The surface covered by the binder is a largely helical face of a DNA alkylation repair enzyme from the Bacteroidota/Chlorobiota group, where aromatic and aliphatic side chains lie among acidic and basic ones. The binder is an 80-residue minibinder that meets this face mainly through its second helix. All structures and binding effects described here are inferred by computation rather than measured.

Target sequence: MLILLTWFQEAEKAADQAQQKKIYQLYLQNSTRVNNWDLVDLTAPGIVGAYLLAHPEEKKLLNTLVLSKNLWQQRIAMLATYPFIKVGQLSVALDVAQKLLFHPHDLMHKAVGWMLREVGKVDENVLLEFLRSHYQELPRTTLRYAIERFPEQQRKQLLLGNFT

Starting binder sequence: SRRAEILRRMRGLEREMAGLEAEEAKLDGKLARLMRMRRRGEGDPGEVPIAMLRTIWQLWLVKFKQFLVKDKYFALKAQL

In silico complex, binder last:
């Protein structure tokens, strides 16, 4: 996993598109055998997110990962949206987050909440509208993670469903 | 004492977090400059997008380290 990240970054630096694609495909091929979230969290934005940002025609992969039965592939999908968030393409992250709102696993509640927090760092009103629209569906952990950077009094109101 | 040692370790983690936050601010500024360059067609059109992706990955690494520091900090706080 970490070797693949290093090789991918070298291929990016060299502008070697063929090598980037090969490493991206190898990463995805091995993603079903990963059982360590530290490696997923470290590598998913750096390989999958970076590749998809540079190749927007392949963004449909995010839906494939979201619909996977594998927890780690679903977590890759959510975390791969981080580069899109940083360049202001917030809808990519919100679309994935919406599809994962009903996920039963606490690791997904945290991942969704984490990326929503990053959305709010870029555009607070976009975050608040998403939370308002989905308040009844949001796991409490997801909501707590998403609003962590708000002042305490505002967090109390948001937890109660008061988005005004 | 054990309490005093826990508090000392927590203060160390607070200093580490402050350093990570400063690095995050620096990298955010770099990304904003690169994004402006790209919008304006400034710099090497092959290199600016690569530099943006590199900066985004560095930001992600900082966020990952912040997560680990927070996890350790609250684990210690729970022992008080």
């Amino acid at each position: 996993m970490l070797i693949l990240l290093t090789w991918f970054q070298e291929a990016e630096k060299a502008a070697d598109q063929a090598q980037q694609k090969k490493i991206y495909q190898l990463y995805l091929q091995n993603s079903t055998r990963v059982n360590n979230w530290d490696l997923v969290d470290l590598t998913a934005p750096g390989i999958v997110g970076a590749y998809l940002l540079a190749h927007p025609e392949e963004k449909k992969l995010l839906n494939t990962l979201v619909l996977s039965k594998n927890l780690w592939q679903q977590r890759i999908a959510m975390l791969a949206t981080y580069p899109f968030i940083k360049v202001g393409q917030l809808s990519v992250a919100l679309d994935v987050a919406q599809k994962l709102l009903f996920h039963p696993h606490d690791l997904m509640h945290k991942a969704v909440g984490w990326m929503l927090r990053e959305v709010g760092k870029v555009d607070e009103n976009v975050l608040l509208e998403f939370l308002r629209s989905h308040y009844q569906e949001l796991p409490r952990t997801t909501l707590r993670y998403a609003i962590e950077r708000f002042p305490e009094q505002q967090r109390k109101q948001l937890l109660l469903g008061n988005f005004t | 004492s054990r309490r005093a040692e826990i508090l000392r370790r927590m203060r160390g983690l607070e200093r580490e977090m402050a350093g990570l936050e400063a690095e995050e601010a620096k990298l955010d500024g770099k990304l904003a400059r690169l994004m402006r360059m790209r919008r304006r067609g400034e710099g090497d059109p092959g290199e600016v997008p690569i530099a943006m992706l590199r900066t985004i990955w560095q930001l992600w690494l900082v966020k990952f380290k912040q997560f680990l520091v927070k996890d350790k900090y609250f684990a210690l706080k729970a022992q008080l």

Each variant is made from and compared with the reference, the best design up to that point, which is initially the starting binder.

## W57Y

The mutation W57Y, in helix 2, is predicted to be advantageous. Tryptophan rests against target L5 and Q9, whereas tyrosine keeps L5, exchanges Q9 for G46 and hydrogen-bonds to the backbone of target L42. Binder F64 also gains contact with L42. A smaller ring with a hydroxyl at its tip probably suits a site with an accessible backbone. This variant becomes the reference.

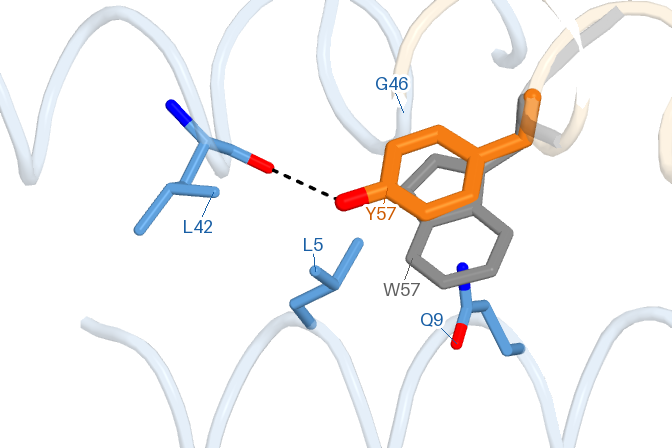
W57Y beside target L5, Q9, L42 and G46, with the old side chain in gray, the new one in orange and target residues in blue. Only one of the repeated predictions is pictured each time, with dashes for its possible hydrogen bonds; a bond that most other predictions lack is treated as absent in the text.

## Y57L/F67Y

Together, Y57L/F67Y are predicted to be severely damaging. Leucine cannot reproduce the hydrogen bond from the Y57 hydroxyl, and F67Y adds a polar group to a ring that lies against target W114. The variant cannot be placed reliably on the target, so its contacts are unknown, and either mutation or both may be responsible.

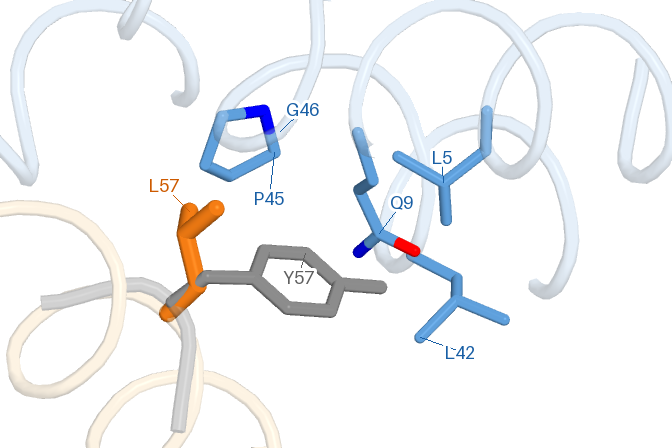
Y57L with target L5, Q9, L42, P45 and G46.

## I56V

Shortening a helix 2 side chain with I56V is predicted to be damaging. Both residues touch target Y82, P83 and K86, so a change of partners does not explain the result. Valine, with one carbon fewer, may fill the space less completely. The reference keeps isoleucine.

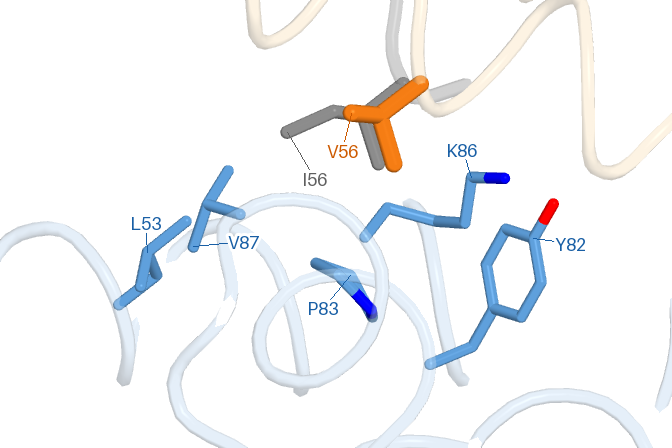
I56V with target L53, Y82, P83, K86 and V87.

## W60V

W60V is predicted to be highly damaging. In the reference, W60 sits among target P45, L79, Y82, W114 and M115 and hydrogen-bonds to the backbone of target D41. No credible bound arrangement emerges with valine, which is probably too small to occupy this largely hydrophobic pocket.

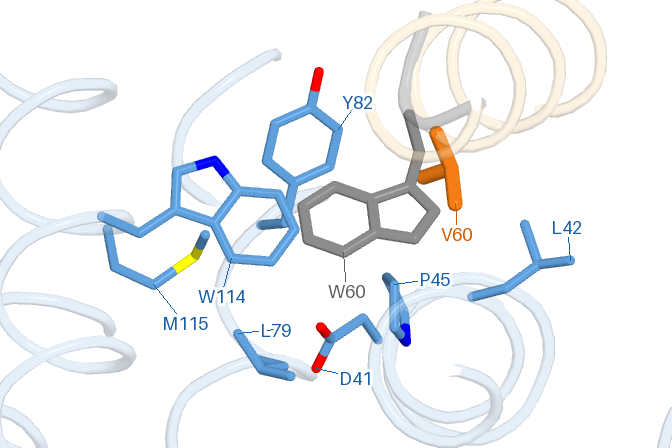
W60V amid target D41, P45, L79, Y82, W114 and M115.

## I50R

The I50R variant is predicted to be strongly advantageous and becomes the reference. Early in helix 2, isoleucine only grazes target E12, K13 and A15, while arginine settles against A15. A long, charged side chain may suit this polar edge better, but no salt bridge appears, and the modest change in contacts does not account for so large an effect.

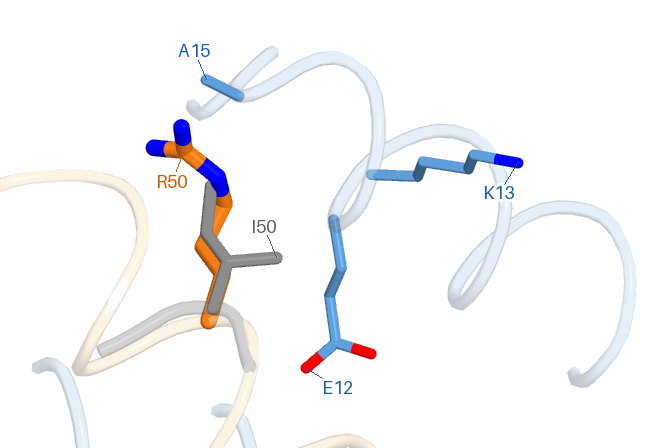
I50R beside target E12, K13 and A15.

## K70M

K70M, later in the same helix, is predicted to be advantageous. Lysine forms a salt bridge with target E148 but also lies near the positive charge of target R117. Methionine gives up the bridge and lies against target R117, Y145 and E148. Elsewhere, binder F64 gains target W37 and W114, while binder K63 comes near R117. Nonpolar packing without repulsion at position 70 plausibly outweighs the lost ion pair, and M70 is carried forward.

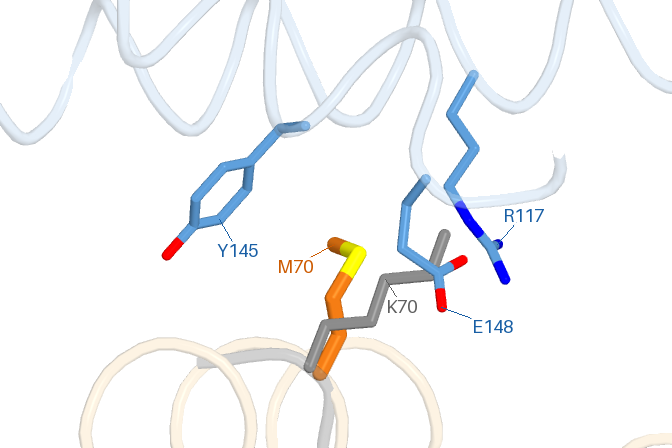
K70M with target R117, Y145 and E148, the old binder superimposed on the new pose.

## D71N

Removing a charge through D71N is predicted to be damaging. Aspartate forms a salt bridge with target K110 and a hydrogen bond with target Y145. Asparagine holds neither, and binder F64 loses target W114. Since the two side chains are similar in size, the carboxylate itself appears to matter.

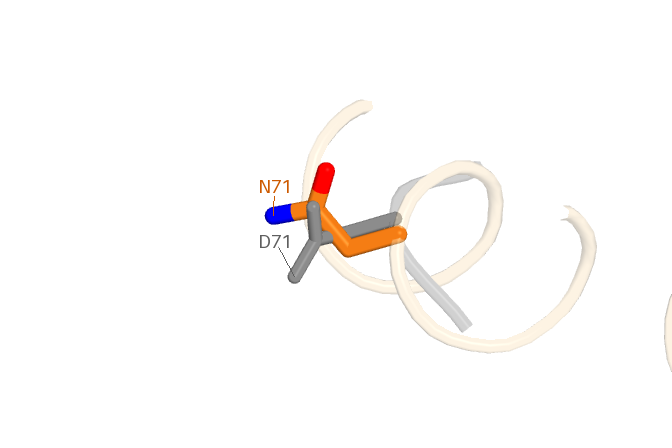
D71N, with the old binder laid over the new pose.

## I56Y

I56Y is predicted to be tolerated, with no clear gain or loss. Tyrosine retains target Y82 and K86 but not P83. Binder L31, M35 and L53 lose their respective contacts with target K86, V87 and A50. In exchange, binder E21 pairs with target R117, and binder L53 reaches target E12 and K13. These changes may offset one another, and I56 stays.

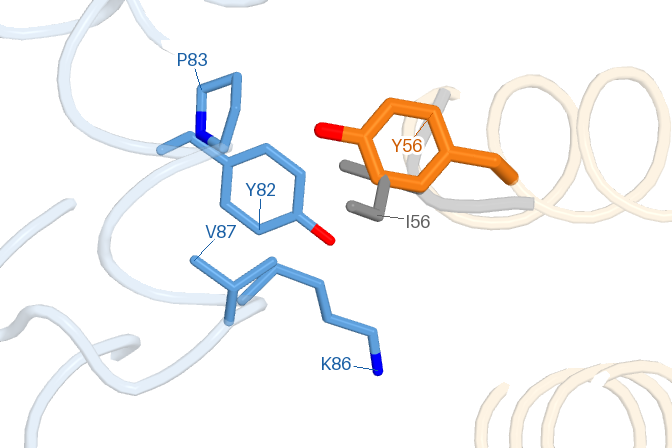
I56Y with target Y82, P83, K86 and V87.

## L68S

The mutation L68S is predicted to be tolerated and leaves the reference unchanged. Leucine touches target W37, whereas serine has no lasting partner. Binder W60 and F64 also lose contacts with target tryptophans, while binder F67 gains target M115 and E118. The contact made by L68 therefore seems dispensable.

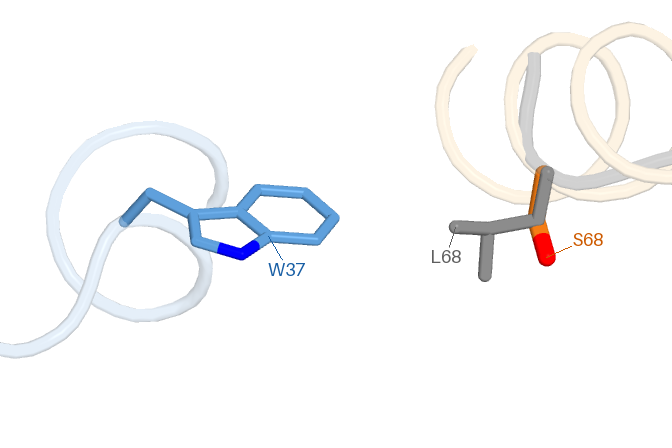
L68S next to target W37.

## D71S

D71S is predicted to be severely damaging. Like asparagine, serine loses the interactions with target K110 and Y145, and binder F64 again leaves target W114. Here binder F67 also parts from K110. The result supports a need for the carboxylate, although the contacts do not fully explain why serine fares worse than asparagine.

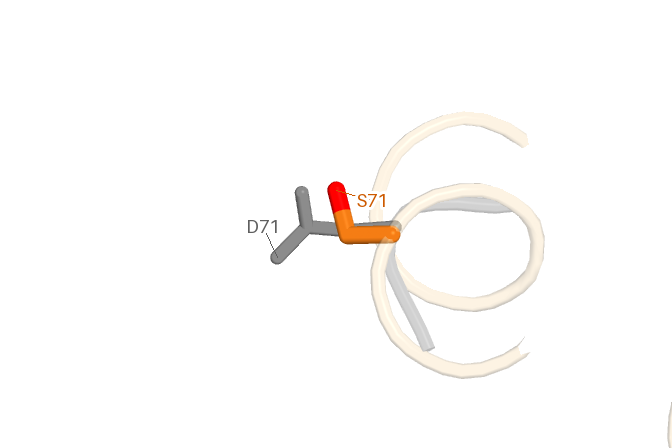
D71S, with the old binder superimposed on the new pose.

## L53H/F74V

The pair L53H/F74V, toward opposite ends of helix 2, is predicted to be damaging. Binder L53 rests on target A50, whereas histidine only brushes that residue and its surroundings. Binder F74 covers target R144, Y145 and E148, none of which valine holds. Binder F64 and F67 also lose target W114 and K110, respectively. Packing diminishes at both mutated sites, so the cost cannot be assigned to either alone.

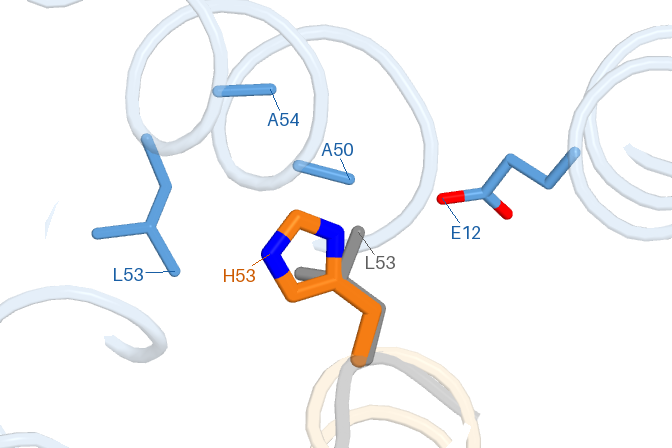
Binder mutation L53H with the target's E12, A50, L53 and A54.

## Y57K

Introducing a charge with Y57K is predicted to be damaging. Lysine keeps target G46 and forms a salt bridge with target E12, but loses the contact with L5 and the hydrogen bond to the L42 backbone. Binder F64 also loses target W37 and W114. The ion pair apparently cannot replace what the ring and its hydroxyl provide.

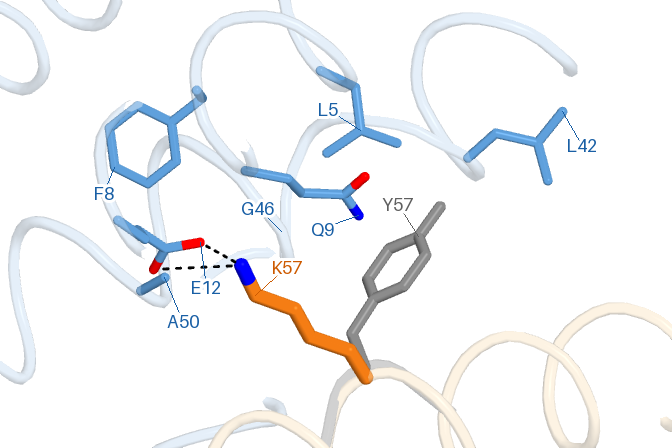
Y57K with target L5, E12, L42 and G46 among the surrounding residues.

## K63S/K77E

K63S/K77E is predicted to be advantageous, and both mutations enter the reference. Binder K63 pairs with target E118 but lies close to target R117 and K121, whereas serine hydrogen-bonds to target W114 and E118. Near the binder's C terminus, K77 approaches the like charge of target R155, while glutamate makes no persistent contact. Hydrogen bonds also appear between the binder L59 backbone and target Y82, and between binder Q66 and target R117. Both mutations plausibly relieve repulsion, but their contributions cannot be separated.

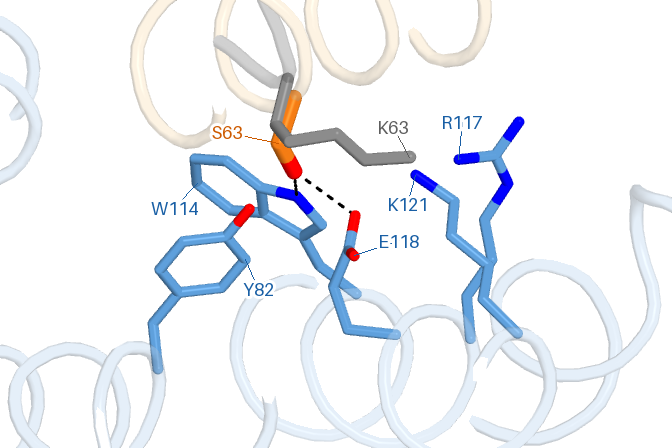
K63S with target Y82, W114, R117, E118 and K121.

## W60F

The aromatic exchange W60F is predicted to be tolerated. Phenylalanine keeps target D41, P45, Y82 and W114, but loses L79, M115 and the hydrogen bond to the D41 backbone, while its own backbone bonds to target Y82. Set beside W60V, this suggests that aromatic bulk matters more than the indole hydrogen bond. The reference retains tryptophan.

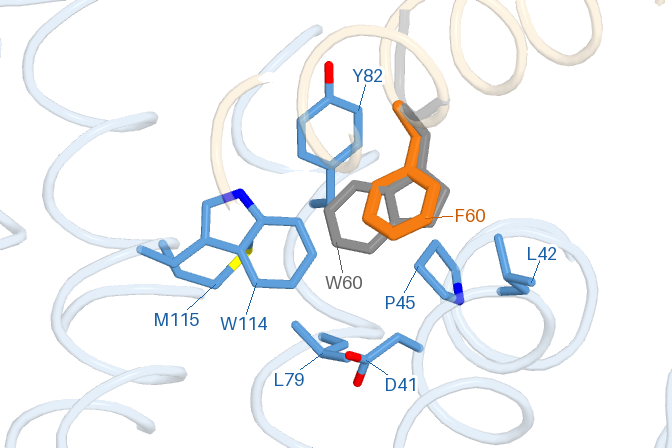
W60F amid target D41, P45, L79, Y82, W114 and M115.

## D28W

In helix 1, D28W is predicted to be tolerated, without net benefit. The salt bridge to target K86 gives way to packing against target K86, K121 and V122. Contact between the indole and the aliphatic parts of these side chains may compensate for the lost charge pair. The mutation is not carried forward.

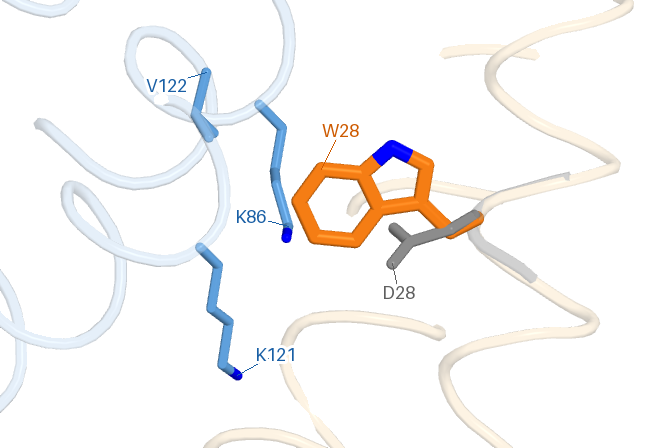
D28W beside target K86, K121 and V122.

## F74M

F74M is predicted to be tolerated, ranking about level with the reference, which keeps F74. Methionine meets the same target residues as phenylalanine, namely R144, Y145 and E148. A sufficiently long hydrophobic side chain thus appears adequate here even without a ring.

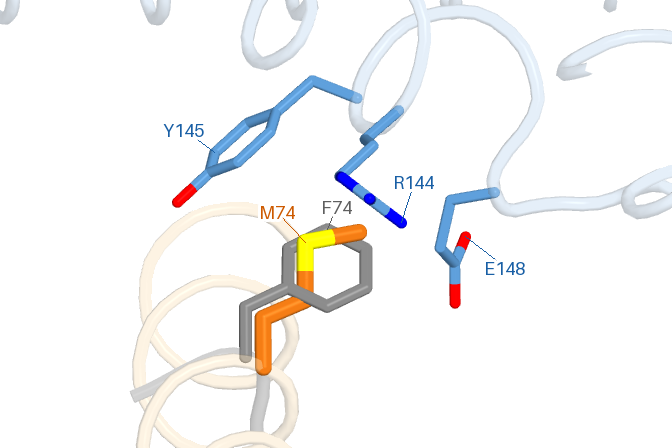
F74M with target R144, Y145 and E148.

## The resulting design and the target's preferences

The best design overall carries I50R/W57Y/K63S/K70M/K77E. It is predicted to be a large improvement on the starting binder, and its interface is modelled with confidence.

Final binder sequence: SRRAEILRRMRGLEREMAGLEAEEAKLDGKLARLMRMRRRGEGDPGEVPRAMLRTIYQLWLVSFKQFLVMDKYFALEAQL

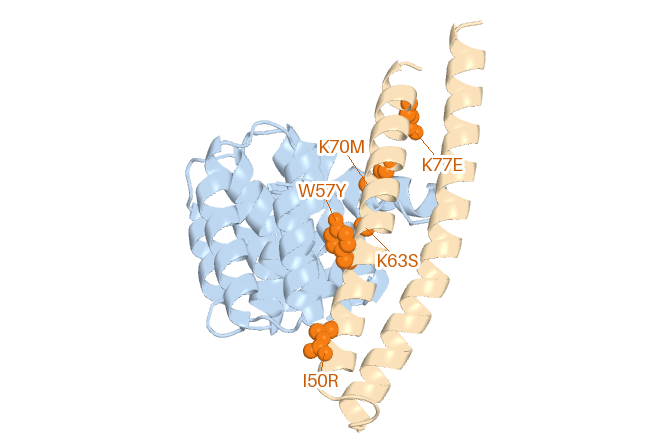
The whole final complex, with the target in pale blue, the binder in pale orange and side chains that differ from the start as orange spheres.

The predictions favor an interface carried by binder helix 2. At its center, position 60 calls for a large aromatic side chain, tryptophan or phenylalanine, against target P45, Y82 and W114. Tyrosine is the preferred residue among those tried at 57, isoleucine or tyrosine serves at 56, and arginine is much preferred to isoleucine at 50. Aspartate at 71, facing target K110 and Y145, is best preserved. Binder positions 28 and 68 appear more permissive, and 74 accepts phenylalanine or methionine.

Opposite the basic target residues R117, K121 and R155, the predictions favor replacing binder lysines, with methionine at 70 and with serine at 63 and glutamate at 77 taken together, even at the price of salt bridges. They disfavor valine at 56 or 60, lysine at 57, asparagine or serine at 71, and the combinations Y57L/F67Y and L53H/F74V.